# Designing a minibinder for heat shock protein 15

The target is heat shock protein 15 from Gammaproteobacteria: MNEVRLDKWLWAARFFKTRSLAQAAVKGGKVVLNGQRKPKPSKTVAQGDELIITQAHRKVTVSVQALSDKRGNAEMAQTLYSLKDEQLNQKAPPPGMALAGHREKGKGRPTKKERRELERFKA

The starting minibinder has 66 residues: QGEEEDEYDFDGMTDAQLVAFFRRQQRRARRYVRRNGYPDEYVDYYLYYRFGDDYEALLILARLNQ

Computed backbone of the complex, before any changes:
């Protein structure tokens, strides 16, 4: 294997949960390949390529270390790339907003503490 | 610990199913925000925290499938 589609590699490396989401991110300008800001969906990657991947919580620069057309576990995914840089781009919620999905898994209703924080924000 | 359980499972969904799922979550977020008297822009914060890294990709996918 000498090359893999960019969207498939992003999914295999676990930057996106599905190939469709990876493809949407590429089309939406969230992936820069070797300095190309909007690579075509048909673009492929090879070992040594550089990617800048903008996600909701972070922006990462990686070098492609290996190619895969299959999605393994998190440990296997990390072998596919070398992390060059990482910028945390967390968007802080308004102070007081209770977030049912605050734990990233959407675990239900806000706690009493979260409600108090929301009331302070509205005040 | 390198494991996280996911409340939702996108694996095996078609694009149409994924978009329908996401639009349903948008409706739930709008109801929650309205019931609690929050401004409409808070829907974005709700969905951002729920979907994390997937959120922007889901928005783009939904836009592409209009």

All structures and changes in binding described here are computed predictions, not measurements.

1. The first mutant combines Glu5Tyr and Asp53Ser, both in binder loops, with Tyr32Arg in helix 1. The starting design, our initial reference, has no reliable pose on the target, so the old residues have no contacts to assign. Introducing these substitutions decreases predicted affinity. The mutant cannot be placed reliably either, which leaves the cause open.

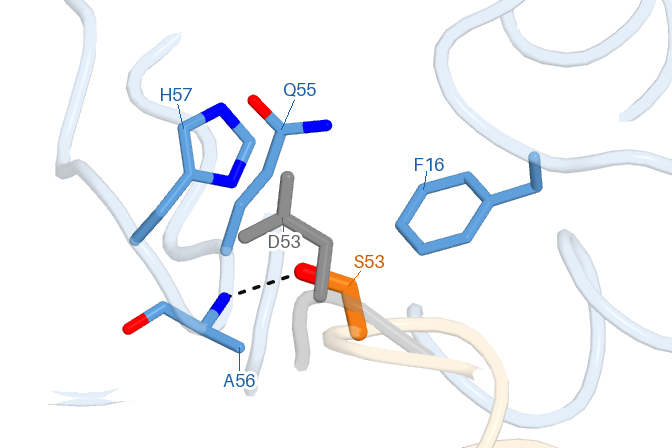
Asp53Ser, with the old side chain in gray, the new one in orange, and target Phe16, Gln55, Ala56 and His57 in blue. Here and below, any dashes link polar atoms that lie close in one sampled model; the text goes by what most predictions agree on, which may be fewer bonds.

2. Tyr42Trp and Glu56Trp put bulky indole rings into binder helices 2 and 3, replacing residues with no established partners. This variant looks like a worse binder than the reference in the prediction. The extra aromatic surface brings no defined binding mode.

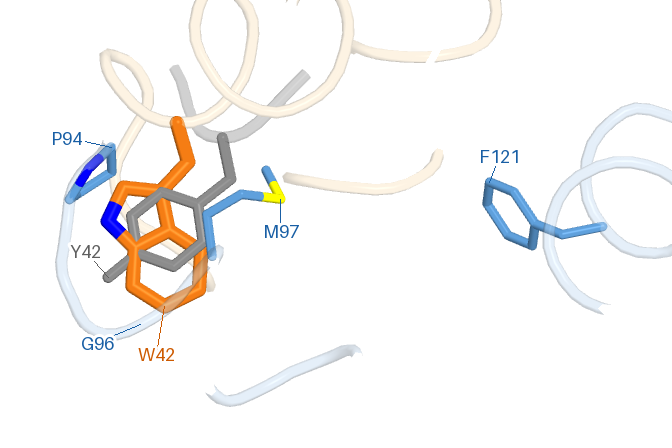
Tyr42Trp with target Pro94, Gly96, Met97 and Phe121.

3. Asp6Thr removes a charge from the binder's N-terminal loop, and Tyr49Phe removes a hydroxyl from helix 2. When the pair is modeled, the stability of the complex is essentially unaffected. The pose remains uncertain, and neither substitution is kept.

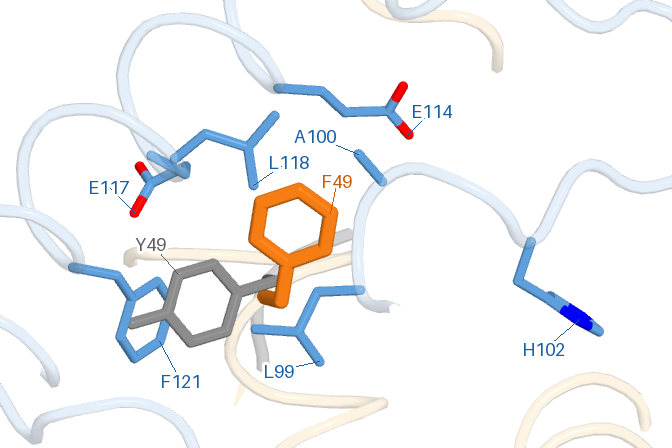
Tyr49Phe with target residues including Leu99, His102, Leu118 and Phe121.

4. Next come Asp6Trp in the N-terminal loop and Tyr46Phe and Arg50Asn in helix 2, which together cost the binder two charged groups and a hydroxyl. Predicted binding worsens. With no trustworthy pose before or after, contacts cannot explain why.

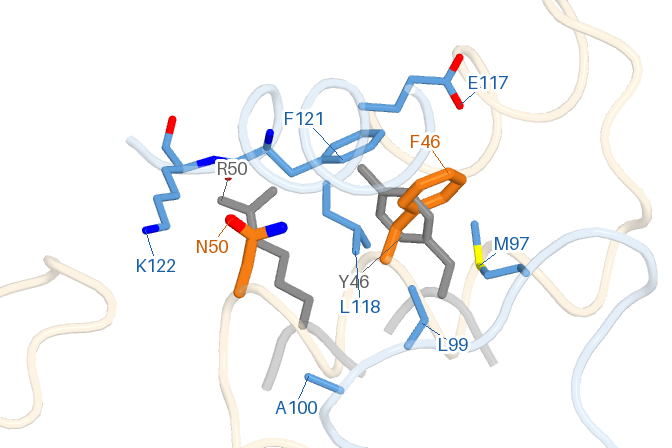
Tyr46Phe and Arg50Asn with target residues including Met97, Leu99, Glu117 and Phe121.

5. Gly2Ser changes the binder's N-terminal loop, while Tyr48Val and Arg50Gln shorten two helix 2 side chains whose partners are undefined. The binder bearing all three is predicted to perform about like the reference. It does settle into a pose, with Val48 against target His57, although Ser2 and Gln50 make no consistent contact. The starting design remains the reference.

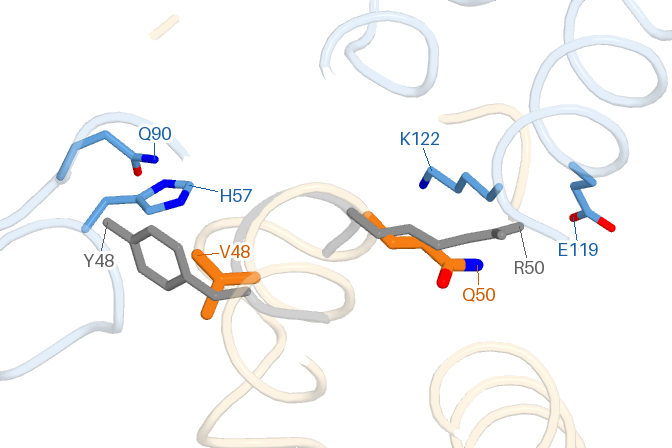
Tyr48Val and Arg50Gln with target His57, Gln90, Glu119 and Lys122, the old binder overlaid on the new pose.

6. Tyr48Gln replaces a ring in binder helix 2 with an amide, while Glu56Met and Ala57Glu move a negative charge one place along helix 3. The computed outcome is a less stable complex. The placement is too uncertain to suggest a reason.

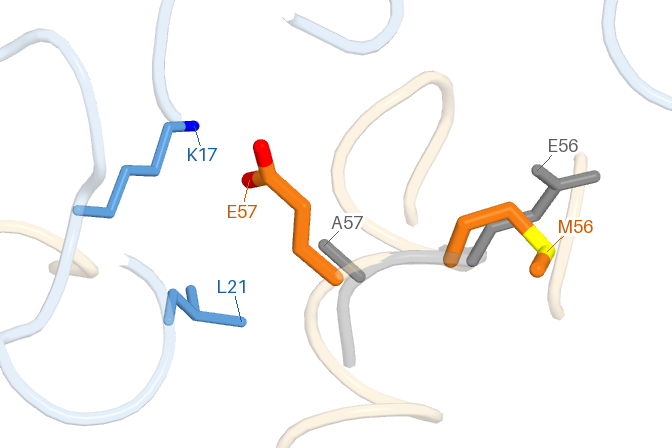
Ala57Glu and Glu56Met with target Lys17 and Leu21, the old binder overlaid on the new pose.

7. Tyr38Trp enlarges a ring in the loop after binder helix 1, and Ala57Ile adds branched bulk to helix 3. Introducing the two lowers predicted affinity. Again there is no dependable pose to interpret, and the starting design stays in place.

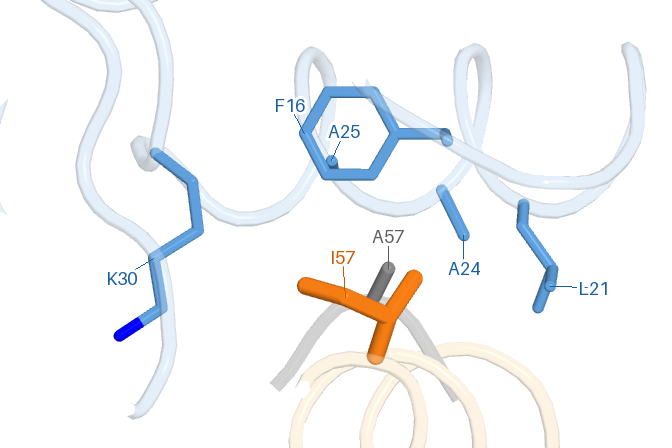
Ala57Ile with target Phe16, Leu21, Ala24, Ala25 and Lys30.

8. Three acidic binder residues without assigned contacts change together: Glu7Asp in the N-terminal loop, Asp53Asn in the loop before helix 3, and Asp54Glu in that helix. In the model, this variant looks like a far better binder than the reference. It adopts a clear pose in which Asn53 rests against target Gln55 and His57 and hydrogen bonds to the His57 backbone. Binder Glu54 lies against target Phe16 and Lys17 and bonds to the Lys17 backbone, while Asp7 has no lasting partner. Asparagine can donate a hydrogen bond where aspartate cannot, and glutamate reaches farther than aspartate. Both features plausibly help, though their effects are not separated. All three substitutions enter the new reference.

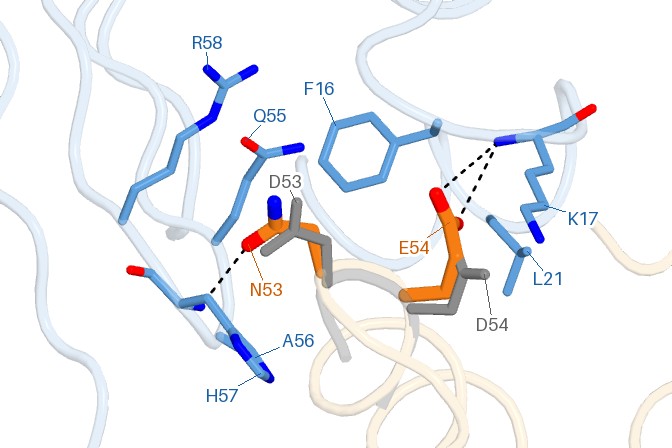
Asp53Asn and Asp54Glu with target residues including Phe16, Lys17, Gln55 and His57.

9. Tyr48Phe and Tyr49Ala alter neighbors in binder helix 2. Tyr48 sits against target Ala56, His57 and Lys91 and hydrogen bonds to the backbones of Asn89 and Lys91. Binder Tyr49 contacts target His57 and Pro93 and also bonds to the Lys91 backbone. When both substitutions are modeled, the complex is destabilized. Phe48 keeps its packing and a main-chain bond to target His57 but loses the side-chain bonds, and Ala49 only grazes target Leu99 and His102. The pose shifts, and binder Phe10 leaves target Thr18. The missing hydroxyls, the missing ring or both probably account for the decline.

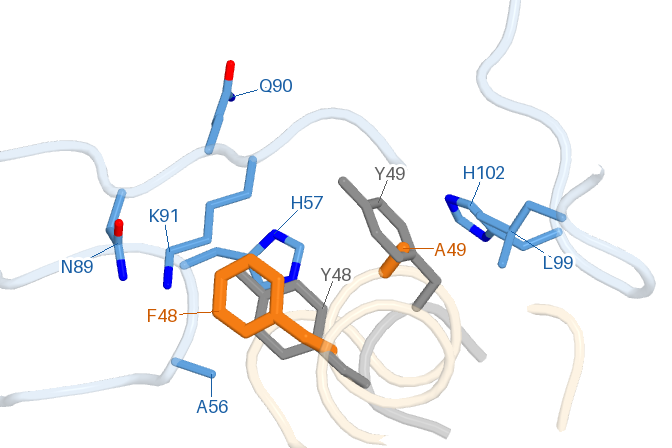
Tyr48Phe and Tyr49Ala with target residues including His57, Asn89, Lys91 and Leu99.

10. Asp7Lys and Asp11Glu both fall in the binder's N-terminal loop, where Asp7 has no regular partner and Asp11 just brushes target Thr18. For this pair, predicted binding improves. Glu11 forms a salt bridge with target Arg71, perhaps thanks to its longer reach, while Lys7 remains unengaged. The binder also repositions: its Tyr38 meets target Gly96 and its Asn53 bonds to the backbone of target Arg58, while its Phe10 and Tyr45 lose their packing against target Thr18 and Pro93, respectively. The gain may therefore have several sources. Both substitutions are carried forward.

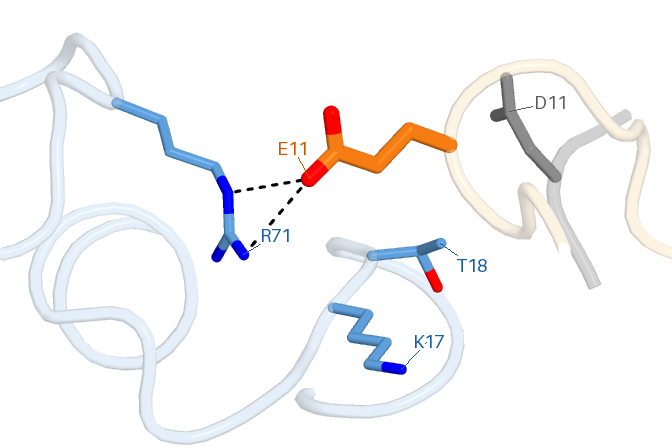
Asp11Glu with target Lys17, Thr18 and Arg71.

11. Tyr48Leu in helix 2 comes with Leu58Val in helix 3. Binder Tyr48 currently leans on target Ala56 and His57 and bonds to the backbones of Ala56 and Asn89, while binder Leu58 touches target Leu21. The binder bearing these substitutions is predicted to underperform the reference by a wide margin. It no longer has a reliable pose. Leucine lacks tyrosine's flat ring and hydroxyl, and valine may be too short to reach target Leu21, so two separate patches could be weakened at once.

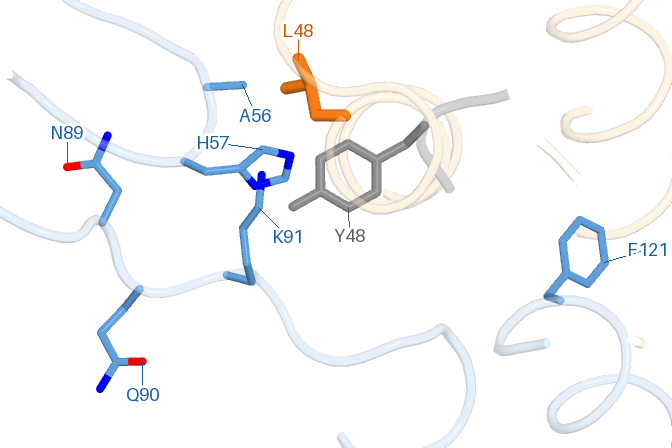
Tyr48Leu with target residues including Ala56, His57, Asn89 and Lys91.

12. Asp15Asn changes a binder helix 1 residue that hydrogen bonds to target Ser20, and Gly52Ala changes a loop residue that skims target Ala56 and His57. The predicted outcome is a strongly destabilized complex. Both new residues keep those contacts, but binder Asn53 loses its packing against target His57 and its bond to the Arg58 backbone. Glycine allows backbone angles that alanine disfavors, so the added methyl may distort this loop. A cost from neutralizing Asp15 cannot be excluded.

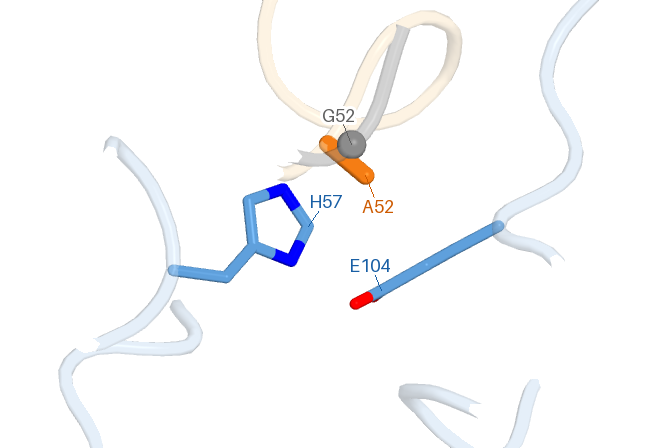
Gly52Ala with target His57 and Glu104, the old binder overlaid on the new pose.

13. Gln1Ser alters the binder's unengaged first residue, and Leu18Phe enlarges a helix 1 residue in light contact with target Thr18. Introducing them sharply decreases predicted affinity. Ser1 stays free, while Phe18 packs more fully against Thr18. Elsewhere, binder Tyr45 gains contact with target Ala92 and Pro93, but binder Tyr49 loses both Pro93 and its bond to the target's Lys91 backbone. This mixed exchange does not readily explain so large a drop.

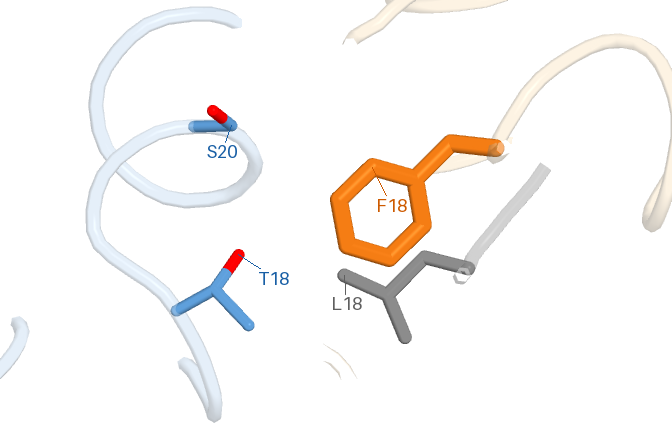
Leu18Phe with target Thr18 and Ser20.

14. Glu4Thr replaces a binder loop residue with no stable contact, and Tyr46Thr removes a helix 2 ring that rests on target Met97. By prediction, the variant looks like neither a better nor a worse binder than the reference. Thr4 finds no partner, and Thr46 meets target Phe121. Binder Tyr45 picks up target Ala92 and Pro93, while binder Tyr38 and Tyr49 release target Gly96 and Pro93, respectively. Gains and losses may roughly cancel, and the mutant is not kept.

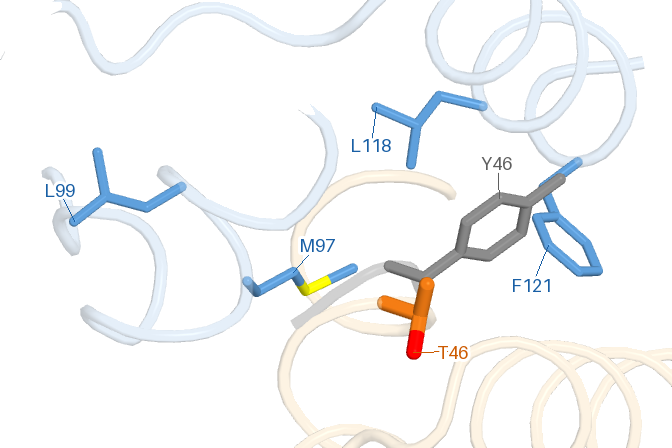
Tyr46Thr with target Met97, Leu99, Leu118 and Phe121.

15. Glu4Asp and Tyr8Phe are conservative changes in the binder's N-terminal loop, at positions with no persistent target contact. When they are modeled, the complex is about as stable as before. Neither new residue engages the target, which probably explains the indifference. The reference is unchanged.

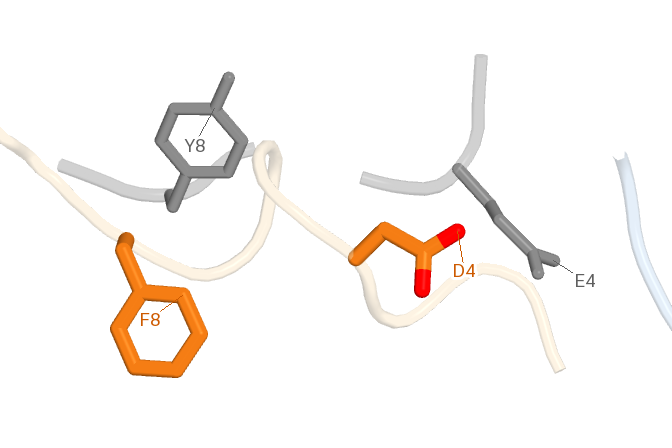
Glu4Asp and Tyr8Phe, the old binder overlaid on the new pose, with no target residue near enough to draw.

16. Glu5Tyr changes an unengaged binder loop residue, and Glu56Asp shortens a helix 3 residue that forms a salt bridge with target Lys30 and touches Ala56. The consequence for predicted binding is an improvement. Tyr5 makes no consistent contact, and Asp56 packs against target Lys30 and Ala56 without the salt bridge. As the pose shifts, binder Tyr38 gains a bond to the backbone of target Ala98, and binder Tyr45 settles on target Ala92 and Pro93. Binder Glu11 loses its bridge to target Arg71, and binder Tyr49 gives up target Pro93 and the Lys91 backbone bond. A better overall fit may outweigh these losses, though neither substitution can be credited alone. Both are kept.

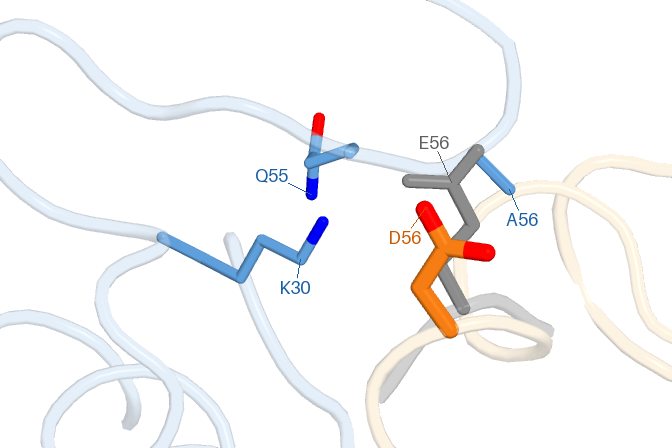
Glu56Asp with target Lys30, Gln55 and Ala56.

Mutant 16 is the best design overall, with a confidently modeled interface and far better predicted binding than the start. Its net substitutions are Glu5Tyr, Glu7Lys, Asp11Glu, Asp53Asn, Asp54Glu and Glu56Asp.

Its sequence is: QGEEYDKYDFEGMTDAQLVAFFRRQQRRARRYVRRNGYPDEYVDYYLYYRFGNEYDALLILARLNQ

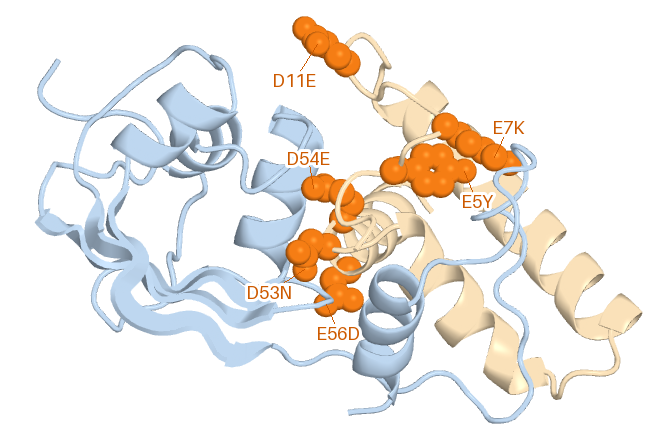
The final complex, with the target in pale blue, the binder in pale orange, and side chains that differ from the start as orange spheres.

For this target, the predictions favor polar side chains that can reach its backbone. Binder Asn53 bonds to the main chain of target His57 and Arg58, and it arrives in the largest gain together with Glu54, which lies against target Lys17. Tyrosine appears preferred at binder position 48, offering a ring for target Ala56, His57 and Lys91 and a hydroxyl for the nearby backbone. Binder tyrosines 38, 42, 45 and 49 line the target's loop from Lys91 to His102, while the ring at position 46 seems replaceable.

The favored model also sets nonpolar binder residues Phe10, Leu18, Ala57, Leu58 and Leu61 around target Leu21, with Ile60 and Leu64 on target Ala24, although none is tested alone. Short acidic side chains at binder positions 15 and 56 meet target Ser20 and Lys30, respectively, and the salt bridges to target Lys30 and Arg71 appear dispensable.

The predictions argue against trimming binder Tyr48, Tyr49 or Leu58, enlarging Gly52 or Leu18, and neutralizing Asp15. Each warning comes from combined substitutions, so the share belonging to any one position remains uncertain.